# Tuning a minibinder against a Streptomyces DksA C4-type domain-containing protein

The target, a DksA C4-type domain-containing protein from Streptomyces: MSDLSRSERIRLNEGLRDWLAYQLRQTERTLDELKREEEEDRRRREVARIEMSWKLQPARVEGAQPMLHRGNCGLYRTQLGYLDKEHVVIALEEFPELVMCEVCAPWGSLGIPRPPGQPGE

The starting design, a 90-residue minibinder: NLSDEEAFDYLLEKARKSGIPVNRAIYVQRVLLENQLKGLPPEIARPFRERMEEIARKAEETGDKEQFYKDYAALMADVFAALRAARAAQ

Predicted complex (target, then binder):
């Protein structure tokens, strides 16, 4: 060991450097993949949460009624955020004239029949 | 057409006329408040949360639904103003 020439020690350390660089590159690729998977899982969970929620649209014209949408309904971008099923049941009591969006049909995911007096009745 | 804040006040006016017991109204309105507070730094949100708990406690003690919605509407107006200020600073 201590008998190695300077040129032999240079070659040995160059080989070690190349091996470590290879290991570093493989580790970096693995980290990048895991971080992308983590972000994808986070986005998937957020989308699922919104799909299992509802949003309450206030009336914007006097005499009109507030409207309930599913969380993923494209016709209304919520300012009030999302409600879960338990809170929607209570909101129906608080807003007895609440109209349900005919496009996203929120009664289906609530497990209740289509409200009477909706358009098309 | 009503602005977002005017539409919210109109929504609360309808809620005041409902037959809902005040303790159930508090439950829903607390969720709507928390949804808004998510848009604020925790140090700004904390006083609003404390104010809501005082409003809720008073409403449960008195049963005064009209006073609850009045206090809640004022709270939410201040929360909306804070959200506008936070957005303008970006």
């Amino acid at each position: 060991m201590s008998d190695l020439s300077r040129s032999e020690r240079i070659r040995l350390n160059e080989g070690l450097r190349d091996w470590l660089a290879y290991q570093l590159r493989q580790t970096e690729r693995t980290l990048d993949e895991l971080k992308r998977e983590e972000e994808e899982d986070r986005r998937r969970r957020e989308v699922a949460r919104i799909e299992m929620s509802w949003k309450l649209q206030p009336a914007r014209v006097e005499g009109a009624q507030p409207m309930l949408h599913r969380g993923n309904c494209g016709l209304y971008r919520t300012q009030l955020g999302y409600l879960d099923k338990e809170h929607v049941v209570i909101a129906l009591e608080e807003f007895p004239e609440l109209v349900m969006c005919e496009v996203c049909a929120p009664w289906g995911s609530l497990g209740i029949p289509r409200p009477p007096g909706q358009p098309g009745e | 057409n009503l602005s977002d804040e005017e539409a919210f006040d109109y929504l609360l006016e309808k809620a005041r006329k409902s037959g809902i017991p005040v303790n159930r109204a508090i439950y829903v309105q607390r969720v709507l408040l928390e949804n808004q507070l998510k848009g604020l730094p925790p140090e700004i949100a904390r006083p609003f949360r404390e104010r809501m708990e005082e409003i809720a406690r008073k409403a449960e003690e008195t049963g005064d639904k009209e006073q609850f919605y009045k206090d809640y509407a004022a709270l939410m107006a201040d929360v909306f103003a804070a959200l506008r200020a936070a957005r303008a600073a970006q």

The site on the target includes a loop from Pro58 to Pro66, with Leu56 on a nearby strand, and another loop from Gln79 to Leu83. A helix then presents Glu86, His87, Ile90, Glu93 and Glu94, and leads into Phe95 and Pro96. The binder meets this surface mainly with its first two helices.

Computation, not experiment, underlies every structure and every effect on binding described here. Each mutant is made from the best design so far, the incumbent, and compared with it.

## A15V

Ala15, in the binder's first helix, rests against target Glu94 and Phe95. What does valine here do to complex formation?

Complex formation is predicted to be strongly disfavoured, and no reliable bound structure emerges. A branched side chain probably needs more room than this spot offers.

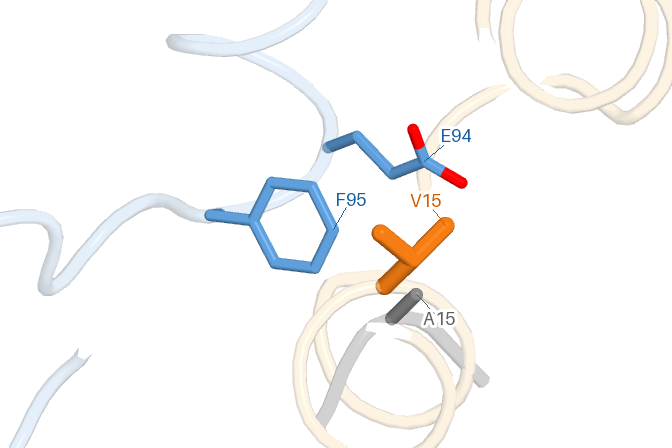
A15V overlaid on the incumbent's pose, with the old side chain gray, the new one orange, and target Glu94 and Phe95 blue. Each close-up shows one of several predicted models, with close polar atoms joined by dashes; a bond that most other predictions lack is treated as absent in the text.

## Q36E

Gln36, in the binder's second helix, hydrogen-bonds to the backbone of target Gln79. Is glutamate bad news for binding?

Yes, the prediction is very bad news, and the binder's placement becomes uncertain. Glutamate has nearly glutamine's shape but cannot donate a hydrogen bond, which may be what this backbone contact requires.

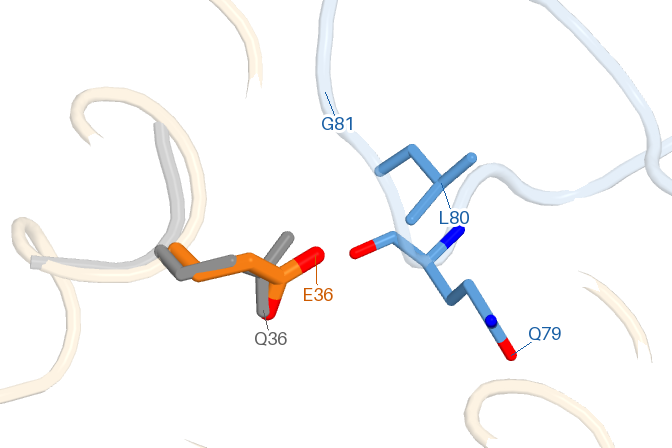
Q36E overlaid on the incumbent's pose, with target Gln79, Leu80 and Gly81.

## L32Y

Binder Leu32, in the second helix, only grazes target Leu80 and Leu83. How would you sum up the effect of tyrosine?

Predicted binding is greatly reduced, with no dependable pose. Light contact need not mean spare room, and the aromatic ring may be too bulky.

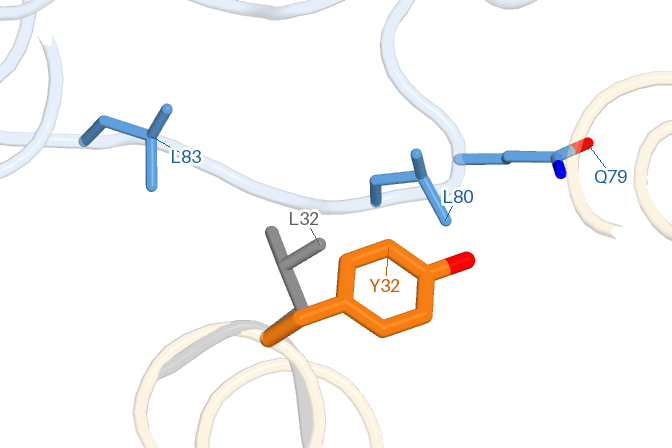
L32Y overlaid on the incumbent's pose, with target Gln79, Leu80 and Leu83.

## K38A

Lys38, in the binder's second helix, makes no lasting contact with the target. How does the complex fare with alanine?

Its formation is predicted to be strongly disfavoured, and the docking is unresolved. The contacts do not explain this loss.

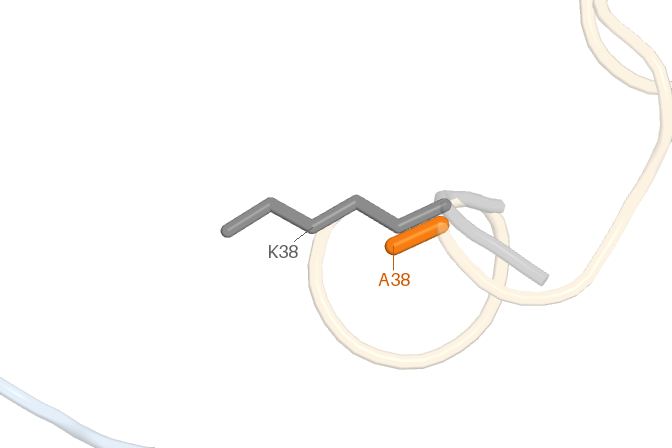
K38A overlaid on the incumbent's pose, with no target residue close enough to draw.

## K14N

Binder Lys14, in the first helix, lies against target Pro66 and hydrogen-bonds to the backbone of Ala64. Does asparagine hurt binding?

Yes, it is predicted to hurt badly, leaving no trustworthy pose. Asparagine is short and polar, so it probably cannot replace the hydrocarbon stretch that lysine lays against the proline.

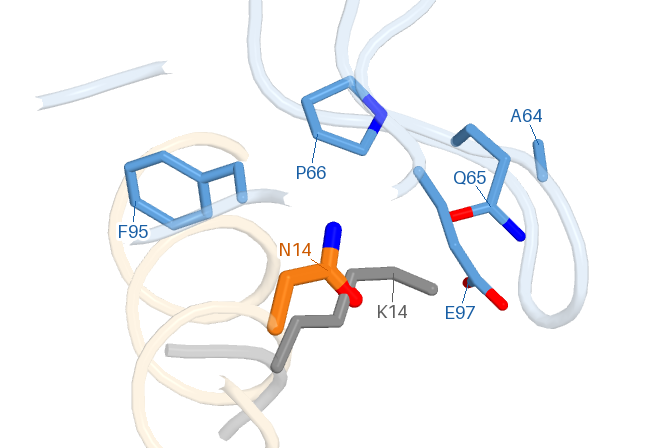
K14N overlaid on the incumbent's pose, with target Ala64, Gln65 and Pro66.

## A15Y

Binder Ala15 sets its methyl group against target Glu94 and Phe95. What is the consequence of tyrosine here?

Predicted binding is reduced, though less than with valine, and the pose is again uncertain. Both results suggest a tight space, but size alone does not explain why the larger residue costs less.

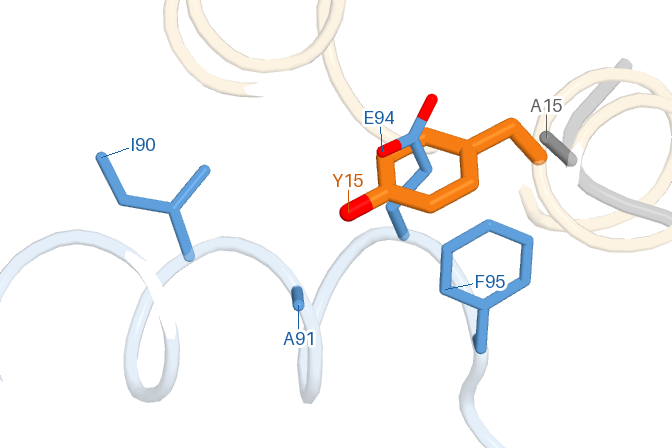
A15Y overlaid on the incumbent's pose, with target Ile90, Ala91, Glu94 and Phe95.

## Q29R

Gln29, in the binder's second helix, hydrogen-bonds to target Glu94. What would you expect arginine to do to complex formation?

It is predicted to disfavour it strongly, and no convincing arrangement appears. Although the charges are complementary, arginine may be too long to fit where glutamine makes its bond.

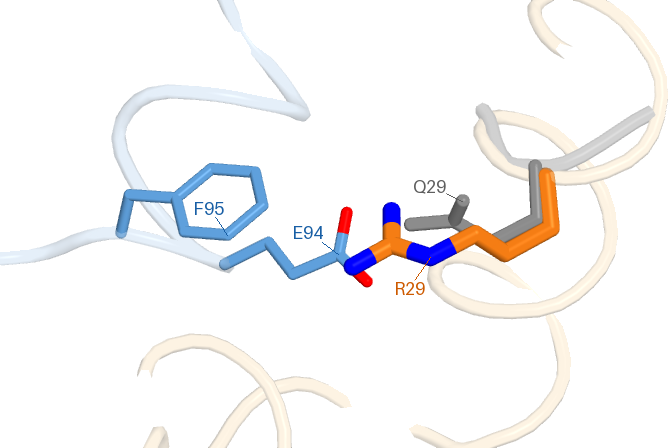
Q29R overlaid on the incumbent's pose, with target Glu94 and Phe95.

## N35Q

Binder Asn35, in the second helix, touches target Gly81 and hydrogen-bonds to the backbone of Leu80 and Tyr82. Is glutamine a setback?

Yes, a large one for predicted binding, and the binder cannot be placed reliably. The amide survives, but an extra methylene probably moves it out of register with the target's backbone.

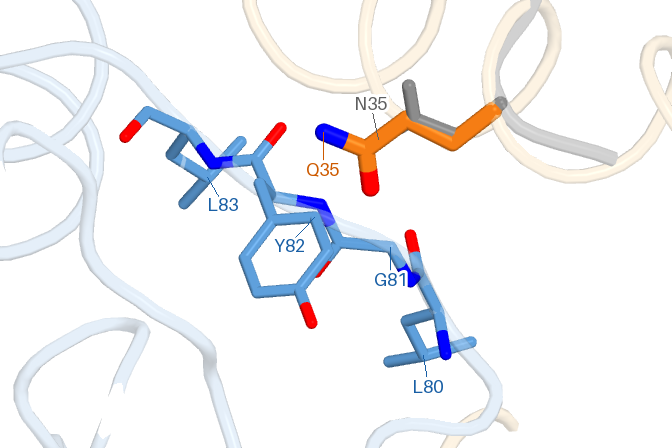
N35Q overlaid on the incumbent's pose, with target Leu80, Gly81 and Tyr82.

## A25R

Ala25, in the binder's second helix, just brushes target Glu94. What does arginine mean for binding?

Computed binding falls sharply, with no clear pose to inspect. A salt bridge needs suitable geometry, and arginine may instead crowd the binder residues already surrounding that glutamate.

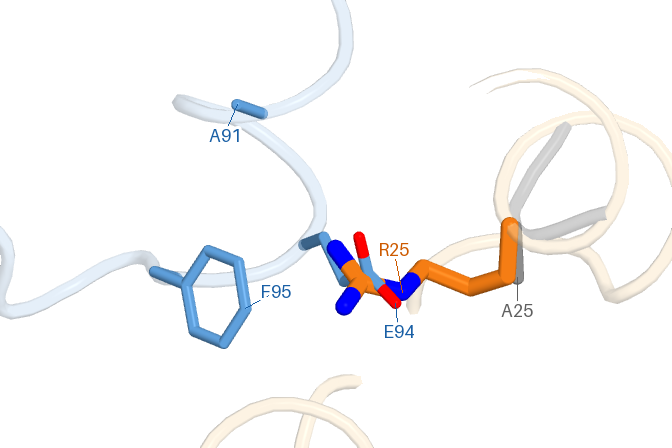
A25R overlaid on the incumbent's pose, with target Ala91, Glu94 and Phe95.

## Y69W

Tyr69 reaches from the binder's fourth helix to hydrogen-bond with target Glu94. How does tryptophan affect complex formation?

The complex is predicted to be strongly disfavoured, and its structure is in doubt. Tryptophan can donate a hydrogen bond, but its ring nitrogen probably cannot stand in for the hydroxyl at tyrosine's tip.

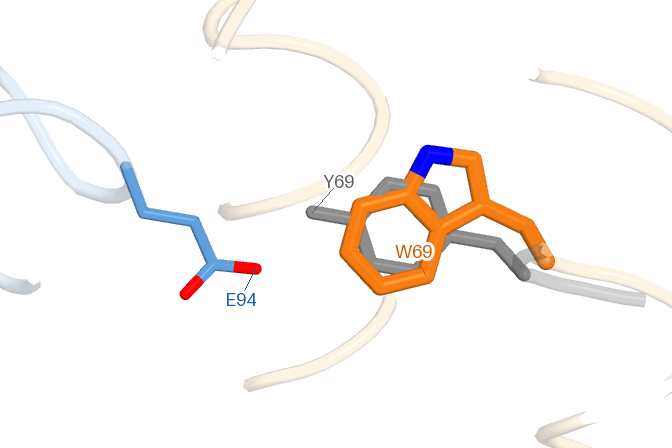
Y69W overlaid on the incumbent's pose, with target Glu94.

## V31A

Binder Val31, in the second helix, sits against target Leu83 and His87. Is alanine bad news for binding?

No, the prediction is very good news, and this mutant becomes the incumbent. Ala31 keeps the contact with His87, while binder Leu32 now settles against target Leu83. Trimming the side chain may let the helix seat better, and alanine also suits a helix better than valine does.

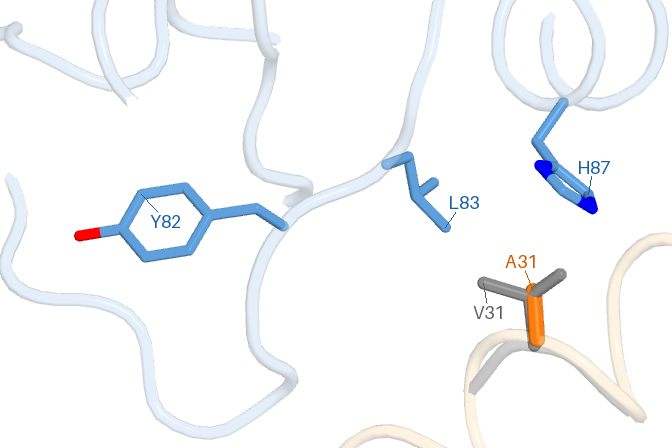
Close-up of V31A with target Tyr82, Leu83 and His87.

## R24E

Arg24, in the binder's second helix, leans on target Ile90 and forms a salt bridge with Glu93. With V31A in place, how would you summarise the effect of glutamate?

Predicted binding is much weaker, and no firm pose is found. The likely cause is that an attraction to Glu93 becomes a repulsion beside an acidic helix.

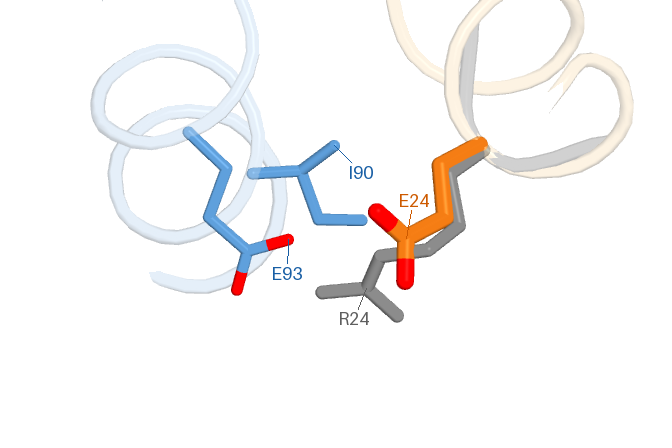
R24E overlaid on the incumbent's pose, with target Ile90 and Glu93.

## L11I

Binder Leu11, in the first helix, nestles among target Leu56, Pro58, Pro66 and Phe95. What happens to complex formation with isoleucine?

It is predicted to be strongly disfavoured, and the new contacts cannot be trusted. Isoleucine has the same volume but branches nearer the backbone, so this hydrophobic pocket seems to select for shape.

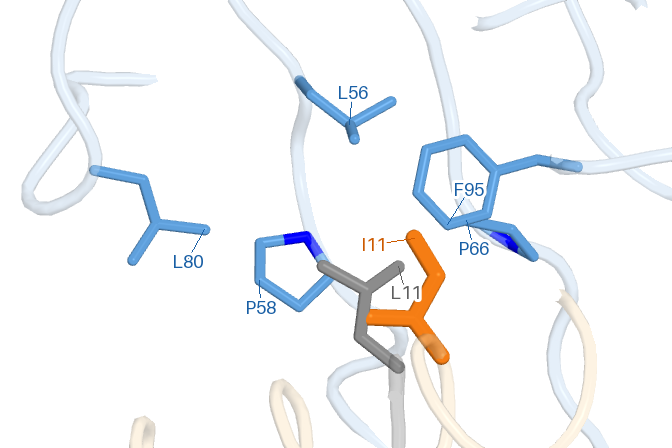
Close-up of L11I with target Leu56, Pro58, Pro66 and Phe95.

## L32F

In the incumbent, binder Leu32 rests on target Leu83. Does phenylalanine harm binding?

Yes, the predicted harm is large, and the binding mode is unclear. Since phenylalanine lacks tyrosine's hydroxyl and also loses, the ring itself is the likely obstacle.

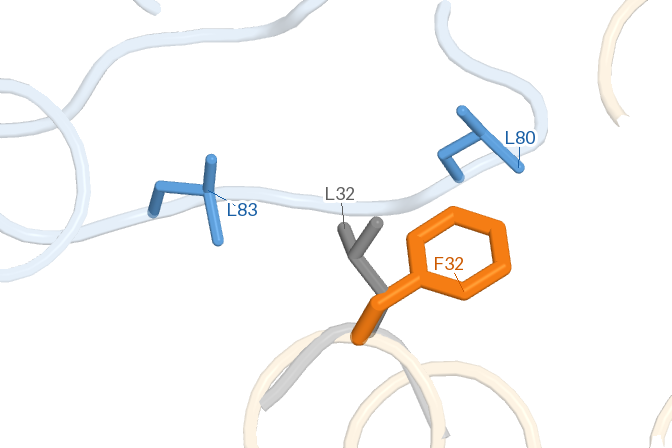
L32F overlaid on the incumbent's pose, with target Leu80 and Leu83.

## L11V

Binder Leu11 occupies the pocket lined by target Leu56, Pro58, Pro66 and Phe95. What is the binding consequence of valine?

Modelled binding is greatly reduced, without a settled pose. Valine shares isoleucine's early branch and is smaller, which supports the idea that the pocket needs leucine's shape and reach.

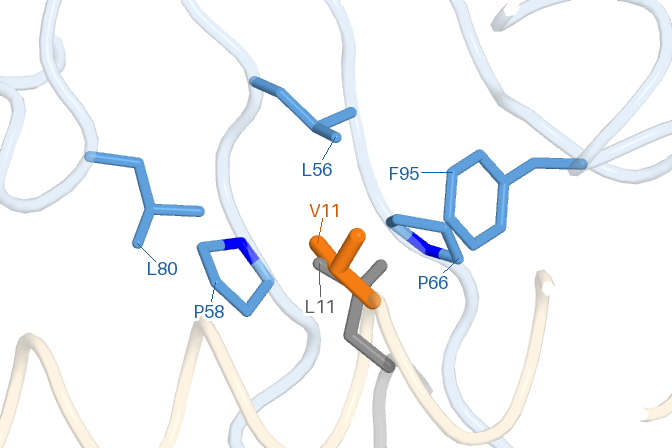
L11V overlaid on the incumbent's pose, with target Leu56, Pro58, Pro66 and Phe95.

## K14M

In the incumbent, binder Lys14 touches target Pro66 and hydrogen-bonds to Gln65 and the backbone of Ala64. What does methionine do to complex formation?

Complex formation is predicted to be favoured, so K14M joins V31A in the incumbent. Met14 gives up the hydrogen bonds but stays against Pro66. Elsewhere, binder Ser18 picks up contact with target Pro96, while binder Leu11 loses touch with target Pro58. Taken with K14N, this suggests that a long, flexible, nonpolar reach to the proline matters more than the polar bonds.

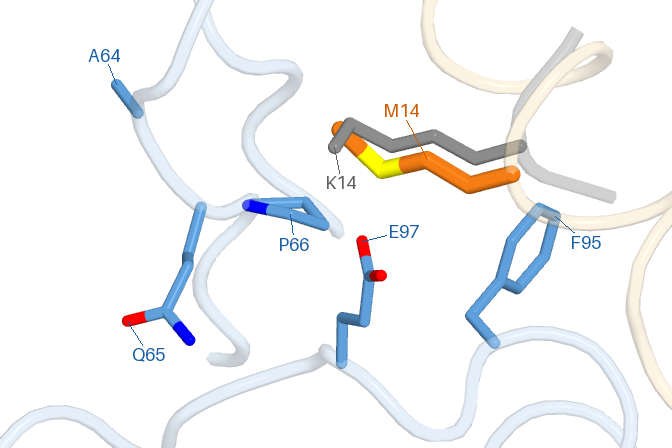
Close-up of K14M with target Ala64, Gln65 and Pro66.

## L2M

Leu2, in the binder's N-terminal loop, lies against target Arg60 and hydrogen-bonds to it through the backbone. Is methionine bad news here?

Yes, predicted binding suffers greatly, and no credible pose results. Methionine offers the same backbone groups, so leucine's packing may matter, though the contacts do not explain so large a loss.

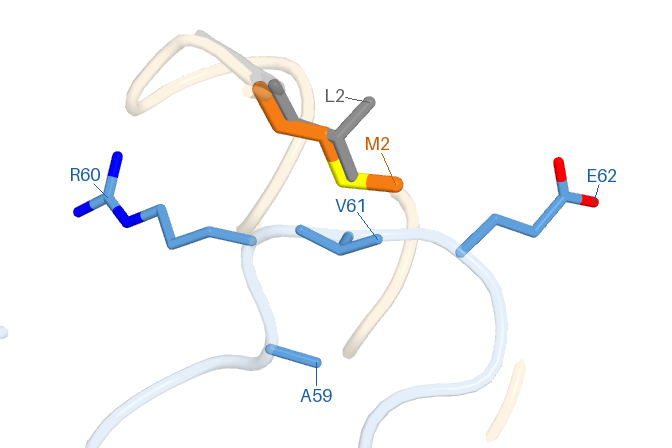
Close-up of L2M with target Ala59, Arg60, Val61 and Glu62.

## V31A/K14M

The best design overall is V31A/K14M, which has a confidently modelled interface and is predicted to bind far better than the starting design.

Its sequence: NLSDEEAFDYLLEMARKSGIPVNRAIYVQRALLENQLKGLPPEIARPFRERMEEIARKAEETGDKEQFYKDYAALMADVFAALRAARAAQ

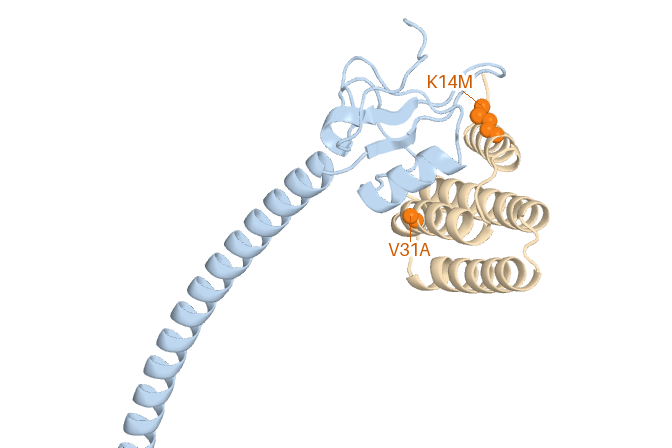
The whole V31A/K14M complex, with the target pale blue, the binder pale orange and the mutated side chains as orange spheres.

## What this target wants from a binder

Along the binder's first helix, the predictions favour closely fitted nonpolar side chains: leucine at 11 for the pocket formed by target Leu56, Pro66 and Phe95, methionine at 14 against Pro66, and alanine at 15 against Glu94 and Phe95. In the second helix they favour alanine at 31 beside target His87 and leucine at 32 on Leu83. Leucine is also preferred at binder position 2, beside target Arg60.

Among the polar contacts, the predictions favour keeping binder Arg24 paired with target Glu93, binder Gln29 and Tyr69 bonded to target Glu94, and the amides of binder Asn35 and Gln36 on the target's backbone from Gln79 to Tyr82.

They disfavour larger residues at binder positions 15 and 25, aromatic rings at 32, branching next to the backbone at 11, a short polar residue at 14, a longer amide at 35, and negative charge at 24 or 36. They also favour keeping binder Lys38 over alanine, even though it has no steady partner on the target.